Nanobody substitutions against an IPT/TIG domain-containing protein

The surface this nanobody covers is a patch of strands and adjoining loops on an IPT/TIG domain-containing protein from Betaproteobacteria. It mixes nonpolar side chains with polar and charged groups. Nothing here is measured: every structure and outcome is a computed prediction.

Target sequence: MNFLKLRRVVWATLFVCGTAMAAPHASVPSVATVGRPVAVTGGGFNPGALISVRVTGPGDTVSMAAVVVAADGSLTHTLVVAQDGAHRVQLLLADGSAATPELLFQATR

Starting nanobody: EVQLVESGGGLVQAGGSLRLSCVASGIIIGDNIMAWYRQPPGNERDWVATIFSDLTRYADSVKGRFTVSRDNAKNTLYLQMNSLEPEDTATYYCWDMLRQIWGQGTLVTVSS

Folding the sequences together gives this model.
């Protein structure tokens, strides 16, 4: 196991204390309706971790919420968006690093 | 314009305490996820603590010694640092996670 390579990425890592854990993962429906709930769901997170949900939408709009990971390593967060168009969802660890790949959805009226 | 300005750094002996402040302008910190980072001399910037509402999280190296807090009336984020050790020597930065903006930093030097 080669720990040296990963210590240089300030924002990268959910380090590492759990080396063999299932990787964090998340999903969102690829299409959503303006004004109606959209569920962001995920698993494989460290229980009790603070996850920030940063949403970027049309016109450079940005919003943020936080979720505490459930005891089973899962999370659920509900979004409601006000604008039609492309939205990007970042799930961030407490240290500001990305917990999962960026999620994308299109909102329609 | 959004600005974050840290202060309170200085020279302190090991075992001592300091409180750092981060004064925000152009944003309301009470609605935001805020963090402290530090950059030891010659090293990369390391995460220290994060606060959102009543929720706080700390790097293992500072748990039990450091406390992050905020005063919304003063729009100010704090880092209380107790039981300081020479390895705590670093430039300390506050971070606005929503807008991804850094402060300019305040130097803390802990002598043995």
């Amino acid at each position: 196991m080669n720990f040296l390579k990963l210590r240089r990425v300030v924002w990268a890592t959910l380090f590492v204390c759990g080396t063999a854990m299932a990787a964090p993962h998340a999903s969102v429906p690829s299409v959503a309706t303006v004004g109606r709930p959209v569920a962001v769901t995920g698993g494989g997170f460290n229980p009790g971790a603070l996850i920030s949900v940063r949403v970027t939408g049309p016109g450079d709009t940005v919003s943020m919420a936080a979720v505490v990971v459930a005891a089973d390593g899962s999370l659920t967060h509900t979004l409601v968006v006000a604008q039609d168009g492309a939205h990007r969802v970042q799930l961030l660890l407490a240290d500001g690093s990305a917990a999962t790949p960026e999620l994308l959805f299109q909102a329609t009226r | 314009e959004v600005q974050l300005v840290e202060s309170g750094g200085g020279l302190v002996q090991a075992g001592g305490s300091l409180r750092l402040s981060c004064v925000a302008s152009g944003i309301i910190i009470g609605d935001n996820i805020m963090a402290w980072y530090r950059q030891p001399p010659g090293n990369e910037r390391d995460w220290v603590a994060t606060i959102f509402s009543d929720l706080t999280r700390y790097a293992d190296s500072v748990k039990g010694r450091f406390t992050v807090s905020r005063d919304n009336a003063k729009n100010t984020l704090y880092l209380q640092m107790n039981s300081l050790e020479p390895e705590d020597t670093a430039t300390y930065y506050c971070w606005d996670m929503l807008r991804q903006i850094w402060g300019q930093g305040t130097l803390v030097t802990v002598s043995s």

Numbering runs sequentially along each chain, without an antibody scheme. Each step makes one substitution in the working design, the best binder so far, and is judged against it.

Step 1. Problem: Binder Leu98 in CDR3 rests against target Val62, Ser63 and Met64, and its backbone hydrogen-bonds to target Arg54. Which direction does binding move with p.Leu98Gln? Solution: Downward, in the prediction, so leucine stays. Glutamine keeps only the Met64 contact, and binder Ile33 and Thr50 also lose some packing. A polar amide probably suits this largely nonpolar patch less well.

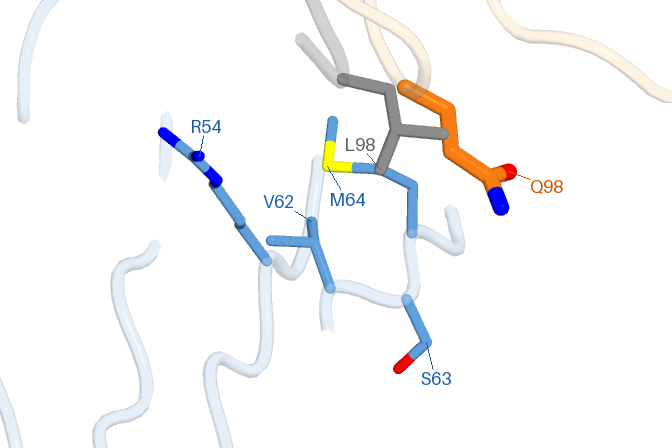
The p.Leu98Gln site, with the old side chain gray, the new one orange, and target Arg54, Val62, Ser63 and Met64 blue. Each close-up shows one of several predicted models, with close polar atoms joined by dashes; the text follows the consensus of the predictions, so the two can differ.

Step 2. Problem: Binder Thr56 in CDR2 makes no lasting contact with the target. Is p.Thr56Ile a gain-of-affinity substitution? Solution: No, predicted affinity is about the same, and threonine stays. Isoleucine finds no partner either. Binder Ile33 loses touch with target Ser52, at no apparent cost.

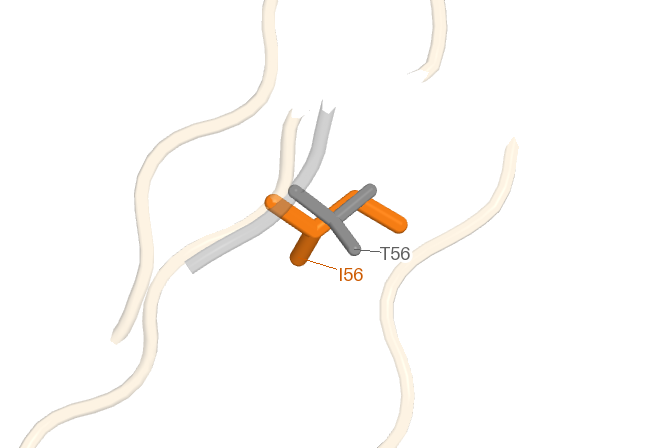
The p.Thr56Ile site, with no target residue near enough to draw.

Step 3. Problem: Binder Leu98 lies along target Val62, Ser63 and Met64. Does p.Leu98Tyr damage binding? Solution: It does; modelled binding suffers badly, and leucine stays. The variant cannot be placed reliably on the target. Taken with glutamine, this suggests that the site prefers a nonpolar side chain less bulky than tyrosine.

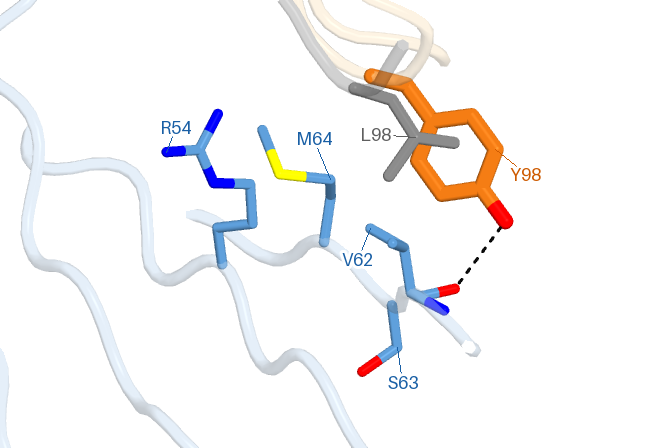
The p.Leu98Tyr substitution beside target Arg54, Val62, Ser63 and Met64.

Step 4. Problem: Binder Met97 in CDR3 touches target Met64 and Leu92. Statement: p.Met97Val would impair recognition. True? Solution: True, recognition is predicted to be severely impaired, so methionine remains. No dependable bound arrangement emerges. Valine is shorter and branches next to the backbone, so it may be unable to reach both partners.

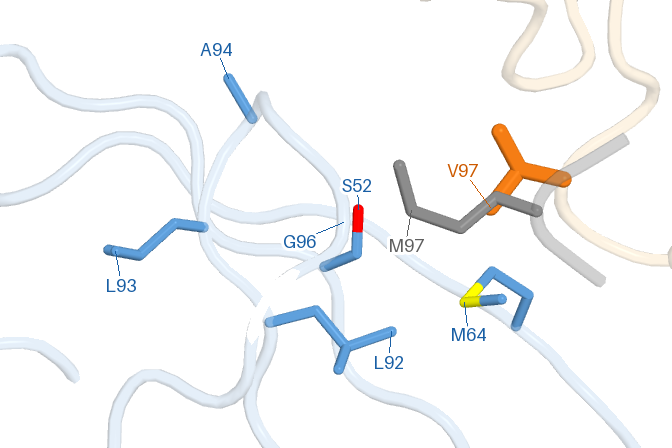
The p.Met97Val substitution among target residues including Ser52, Met64 and Leu92.

Step 5. Problem: Binder Thr50 in CDR2 sits against target Ala94 and hydrogen-bonds to its backbone. Which direction does binding move with p.Thr50Tyr? Solution: Steeply downward, as computed, and threonine stays. The variant's position on the target is uncertain. Tyrosine carries its hydroxyl at the end of a large ring, probably too far out to preserve the bond.

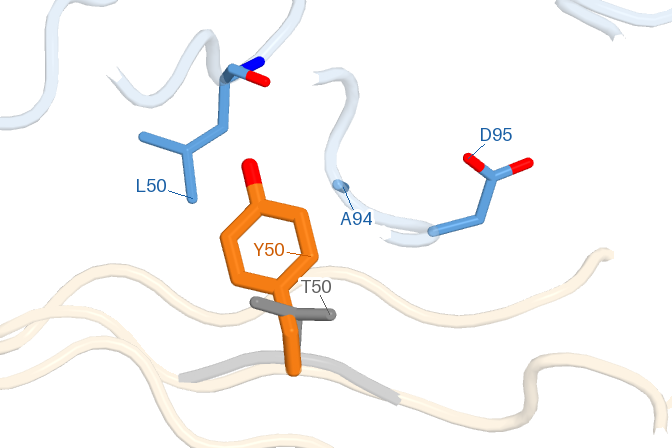
The p.Thr50Tyr variant laid onto the earlier design's pose, with target Leu50, Ala94 and Asp95.

Step 6. Problem: Binder Thr50 still meets target Ala94 through packing and a hydrogen bond. Is p.Thr50Ile a gain-of-affinity substitution? Solution: No, it greatly reduces predicted affinity and is dropped. Again there is no trustworthy complex. Isoleucine shares threonine's branching but lacks its hydroxyl, so the two variants together suggest a need for both small size and hydrogen bonding.

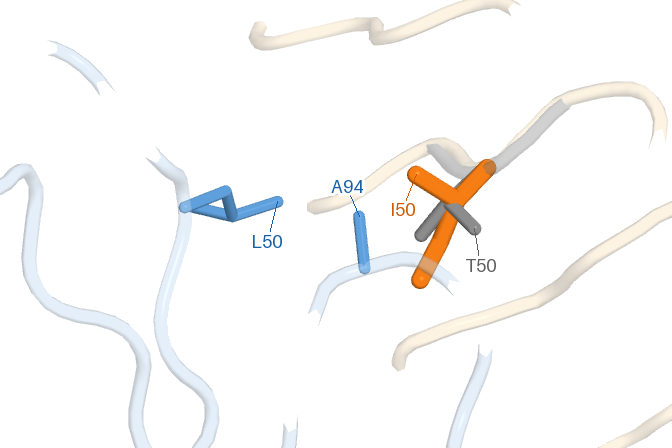
The p.Thr50Ile variant laid onto the earlier design's pose, with target Leu50 and Ala94.

Step 7. Problem: Binder Gln100 in CDR3 only grazes target Arg54. Does p.Gln100Glu damage binding? Solution: It doesn't; predicted binding improves, and Glu100 joins the working design. Glutamate forms a salt bridge with Arg54. The gain likely comes from placing a negative charge beside a positive one while hardly changing the side chain's shape.

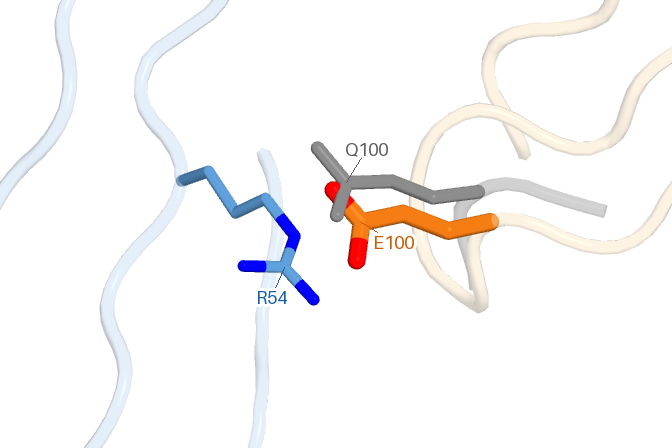
The p.Gln100Glu substitution beside target Arg54.

Step 8. Problem: Binder Arg99 in CDR3 has no consistent partner on the target. Statement: p.Arg99Tyr would impair recognition. True? Solution: True, modelled recognition is impaired, and arginine remains. Tyrosine has no consistent partner either, so the contacts do not explain the loss.

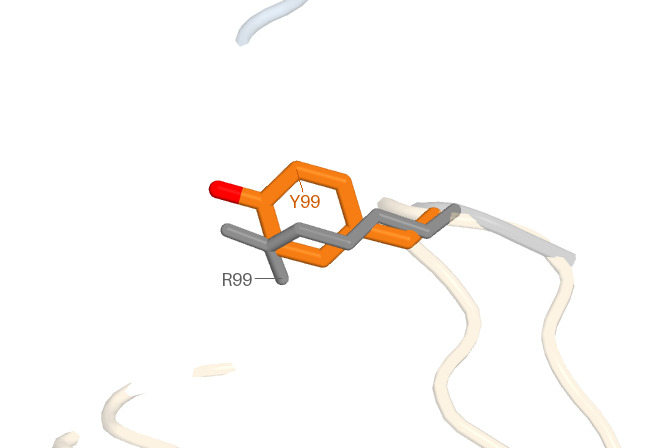
The p.Arg99Tyr site, with the old binder laid onto the new pose and no target residue close enough to draw.

Step 9. Problem: Binder Met97 spans target Met64 and Leu92. Which direction does binding move with p.Met97Ile? Solution: Sharply downward in the prediction, so methionine stays. Isoleucine touches Met64 but misses Leu92, and binder Leu98 loses its backbone hydrogen bond to target Arg54. Similar bulk and nonpolar character apparently cannot replace methionine's flexible reach.

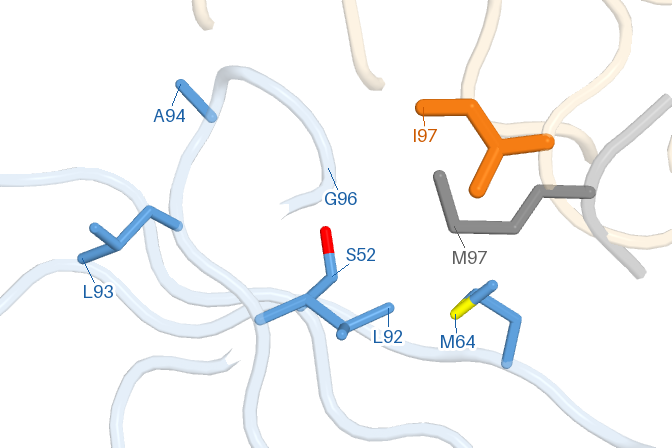
The p.Met97Ile substitution among target residues including Met64, Leu92 and Gly96.

Step 10. Problem: Binder Met97 contacts two nonpolar target residues, Met64 and Leu92. Is p.Met97Thr a gain-of-affinity substitution? Solution: No, computed affinity falls a long way, and the substitution is dropped. The complex is too uncertain to read contacts from. Threonine probably shares valine's lack of reach, and it also brings a hydroxyl into nonpolar surroundings.

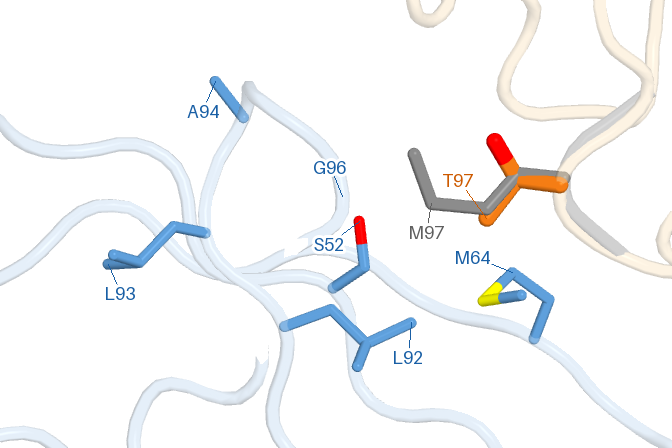
The p.Met97Thr substitution among target residues including Met64, Leu92 and Ala94.

Step 11. Problem: Binder Asp31 in CDR1 has no persistent contact with the target. Does p.Asp31Asn damage binding? Solution: It doesn't; predicted binding is stable, and with no gain the working design keeps aspartate. Asparagine likewise engages nothing, which suggests that the charge here matters little.

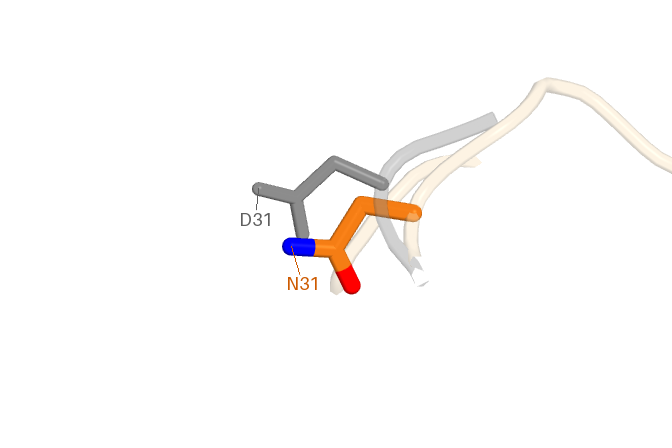
The p.Asp31Asn site, with no target residue near enough to show.

Step 12. Problem: Binder Met97 still touches target Met64 and Leu92, but Glu100 is now present, unlike in step 4. Statement: p.Met97Val would impair recognition in this setting. True? Solution: True, predicted recognition is again far poorer, and methionine stays. Once more no reliable placement appears. The added salt bridge seemingly cannot offset a shorter, branched side chain here.

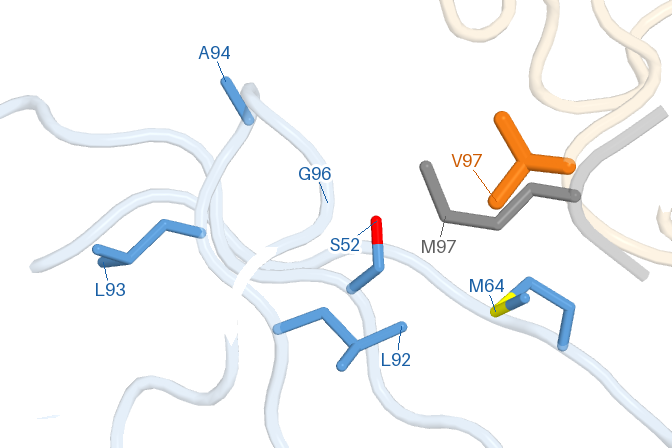
The p.Met97Val substitution near target Ser52, Met64 and Leu92.

Step 13. Problem: Binder Phe52 in CDR2 leans on target Ala66. Which direction does binding move with p.Phe52Trp? Solution: Nowhere; predicted binding stays roughly flat, and phenylalanine remains. Tryptophan touches target Leu50 as well as Ala66. The site seems to accommodate a larger ring without benefiting from the extra contact.

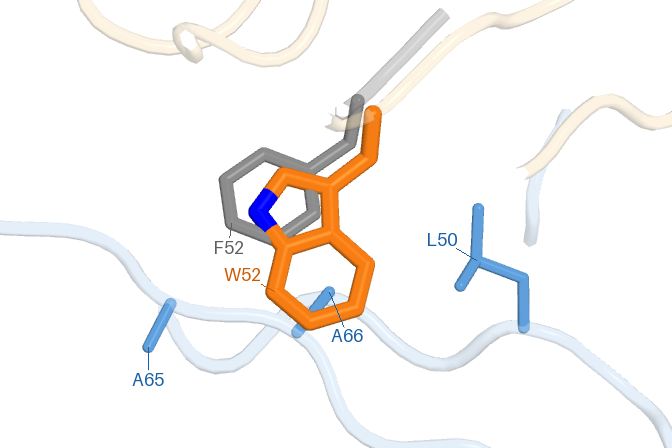
The p.Phe52Trp substitution beside target Leu50, Ala65 and Ala66.

Step 14. Problem: The ring of binder Phe52 rests on target Ala66. Is p.Phe52Ile a gain-of-affinity substitution? Solution: No, it reduces modelled affinity and is not kept. Isoleucine touches target Leu50 and Ala66, just as tryptophan does, so the partners alone do not explain the difference. A broad, flat ring may cover this strand surface better.

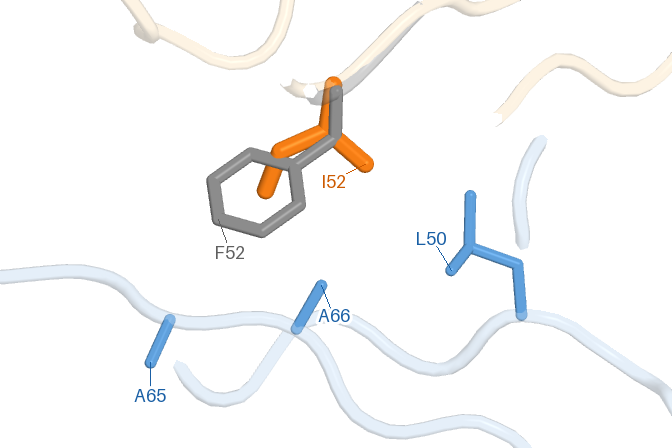
The p.Phe52Ile substitution beside target Leu50, Ala65 and Ala66.

Step 15. Problem: Binder Ile33 in CDR1 presses against target Ser52 and Met64. Does p.Ile33Val damage binding? Solution: It doesn't; predicted binding improves greatly, and Val33 joins Glu100 in the working design. Valine, one carbon smaller, keeps only the Met64 contact. Losing a contact does not itself explain the gain, but less crowding may let neighbouring binder residues settle more closely.

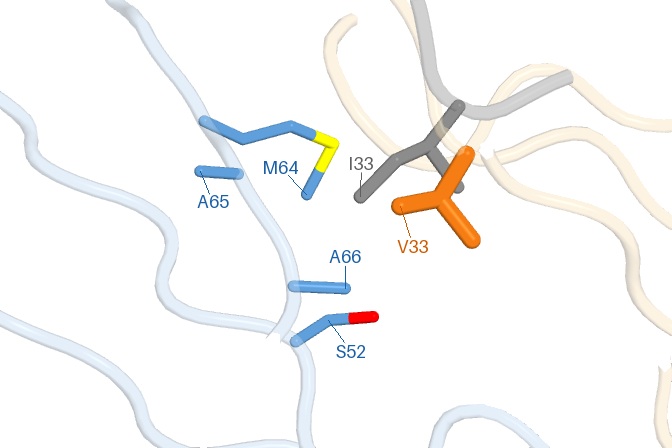
The p.Ile33Val substitution beside target Ser52, Met64, Ala65 and Ala66.

Step 16. Problem: Binder Leu55 in CDR2 nestles against target Leu50 and Val68. Statement: p.Leu55Ile would impair recognition. True? Solution: Not true; recognition is expected to stay steady, and leucine remains. Isoleucine keeps both partners, suggesting that this patch accepts either nonpolar shape.

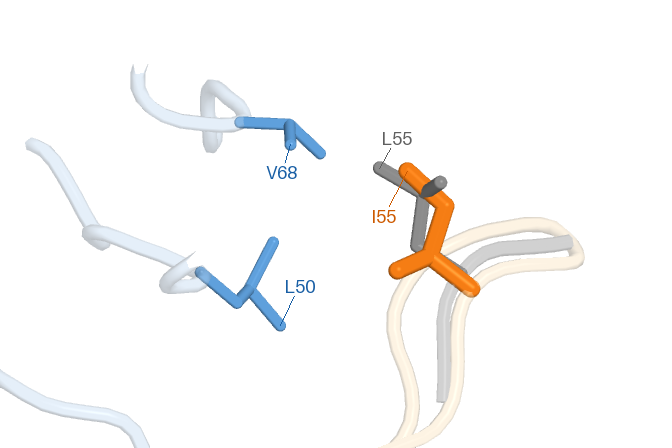
The p.Leu55Ile substitution beside target Leu50 and Val68.

Step 17. Problem: Binder Phe52 now covers target Ala65 and Ala66. Which direction does binding move with p.Phe52Thr? Solution: Far downward, by prediction, so phenylalanine stays. Threonine touches target Leu50 and Ala66, while binder Leu55 loses its hold on target Leu50 and Val68. Considering all three replacements, an aromatic ring probably fills this space best, and its bulk may help position Leu55.

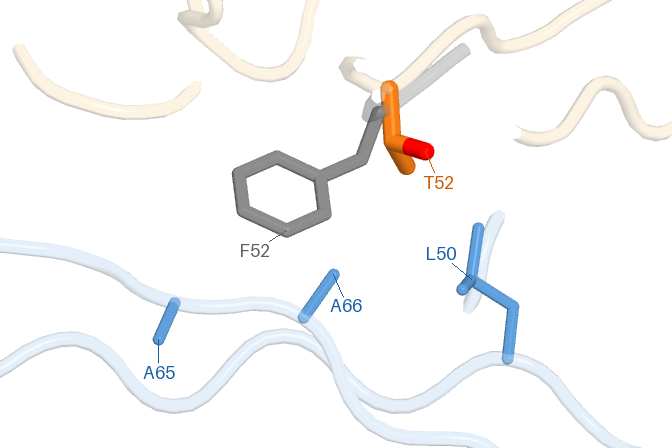
The p.Phe52Thr substitution beside target Leu50, Ala65 and Ala66.

Step 18. Problem: Binder Arg57 in CDR2 hydrogen-bonds to the backbone of target Gly48 and lies against target Leu50 and Ala94. Is p.Arg57Lys a gain-of-affinity substitution? Solution: No, predicted affinity drops sharply, and arginine stays. Lysine keeps the charge and all these contacts, even adding target Ala49, so the contacts leave the loss unexplained. Arginine's flat guanidinium group may offer better packing or bonding geometry.

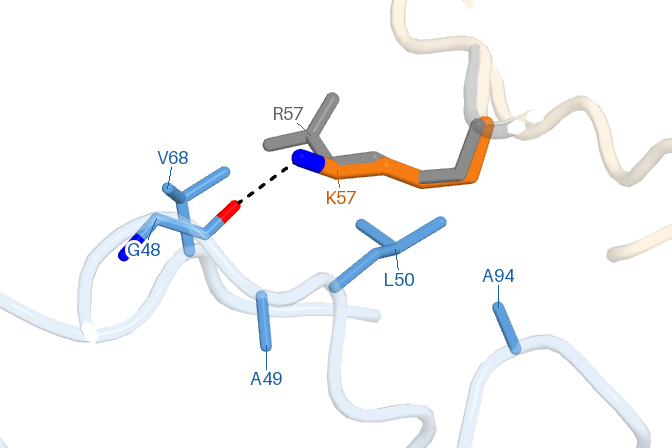
The p.Arg57Lys substitution beside target Gly48, Ala49, Leu50, Val68 and Ala94.

The best design overall carries p.Ile33Val/p.Gln100Glu. It is predicted to bind far better than the starting nanobody, and its interface is modelled with confidence.

Final sequence: EVQLVESGGGLVQAGGSLRLSCVASGIIIGDNVMAWYRQPPGNERDWVATIFSDLTRYADSVKGRFTVSRDNAKNTLYLQMNSLEPEDTATYYCWDMLREIWGQGTLVTVSS

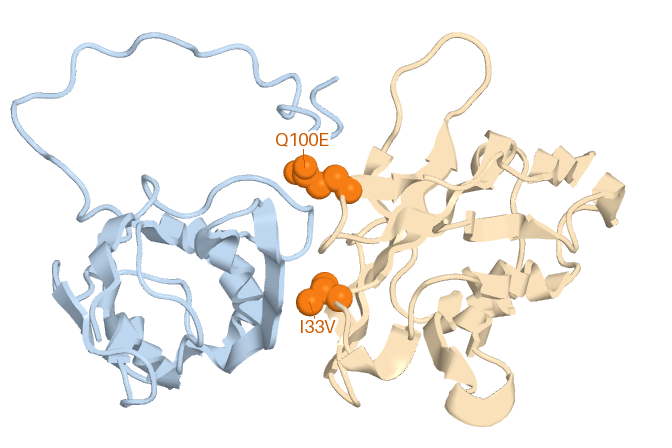
The whole final complex, with the target pale blue, the binder pale orange and the p.Ile33Val/p.Gln100Glu side chains as orange spheres.

What does this target want from a binder? Along its strands, the predictions favor nonpolar side chains of particular shapes. Target Met64 is met by the binder's compact Val33, medium-sized Leu98 and long, unbranched Met97, which also reaches target Leu92. Target Ala65 and Ala66 suit an aromatic ring at binder position 52, while target Leu50 and Val68 accept leucine or isoleucine at binder position 55.

For polar contacts, the predictions favor the binder's small Thr50 at the backbone of target Ala94, and its Arg57 at the backbone of target Gly48. They also favor binder Glu100 beside target Arg54, although the final model shows that pair simply touching, without the earlier salt bridge. Binder framework residues Tyr37 and Trp47 hydrogen-bond to the backbones of target Asp95 and Ala94 respectively, and binder Trp95 touches target Gly96, but no step tests these three.

In the binder, the predictions argue against shorter, branched residues at position 97, glutamine or tyrosine at 98, isoleucine or tyrosine at 50, smaller nonaromatic residues at 52, lysine at 57 and tyrosine at 99. They favor a well-fitted side chain over one that merely touches more of the target.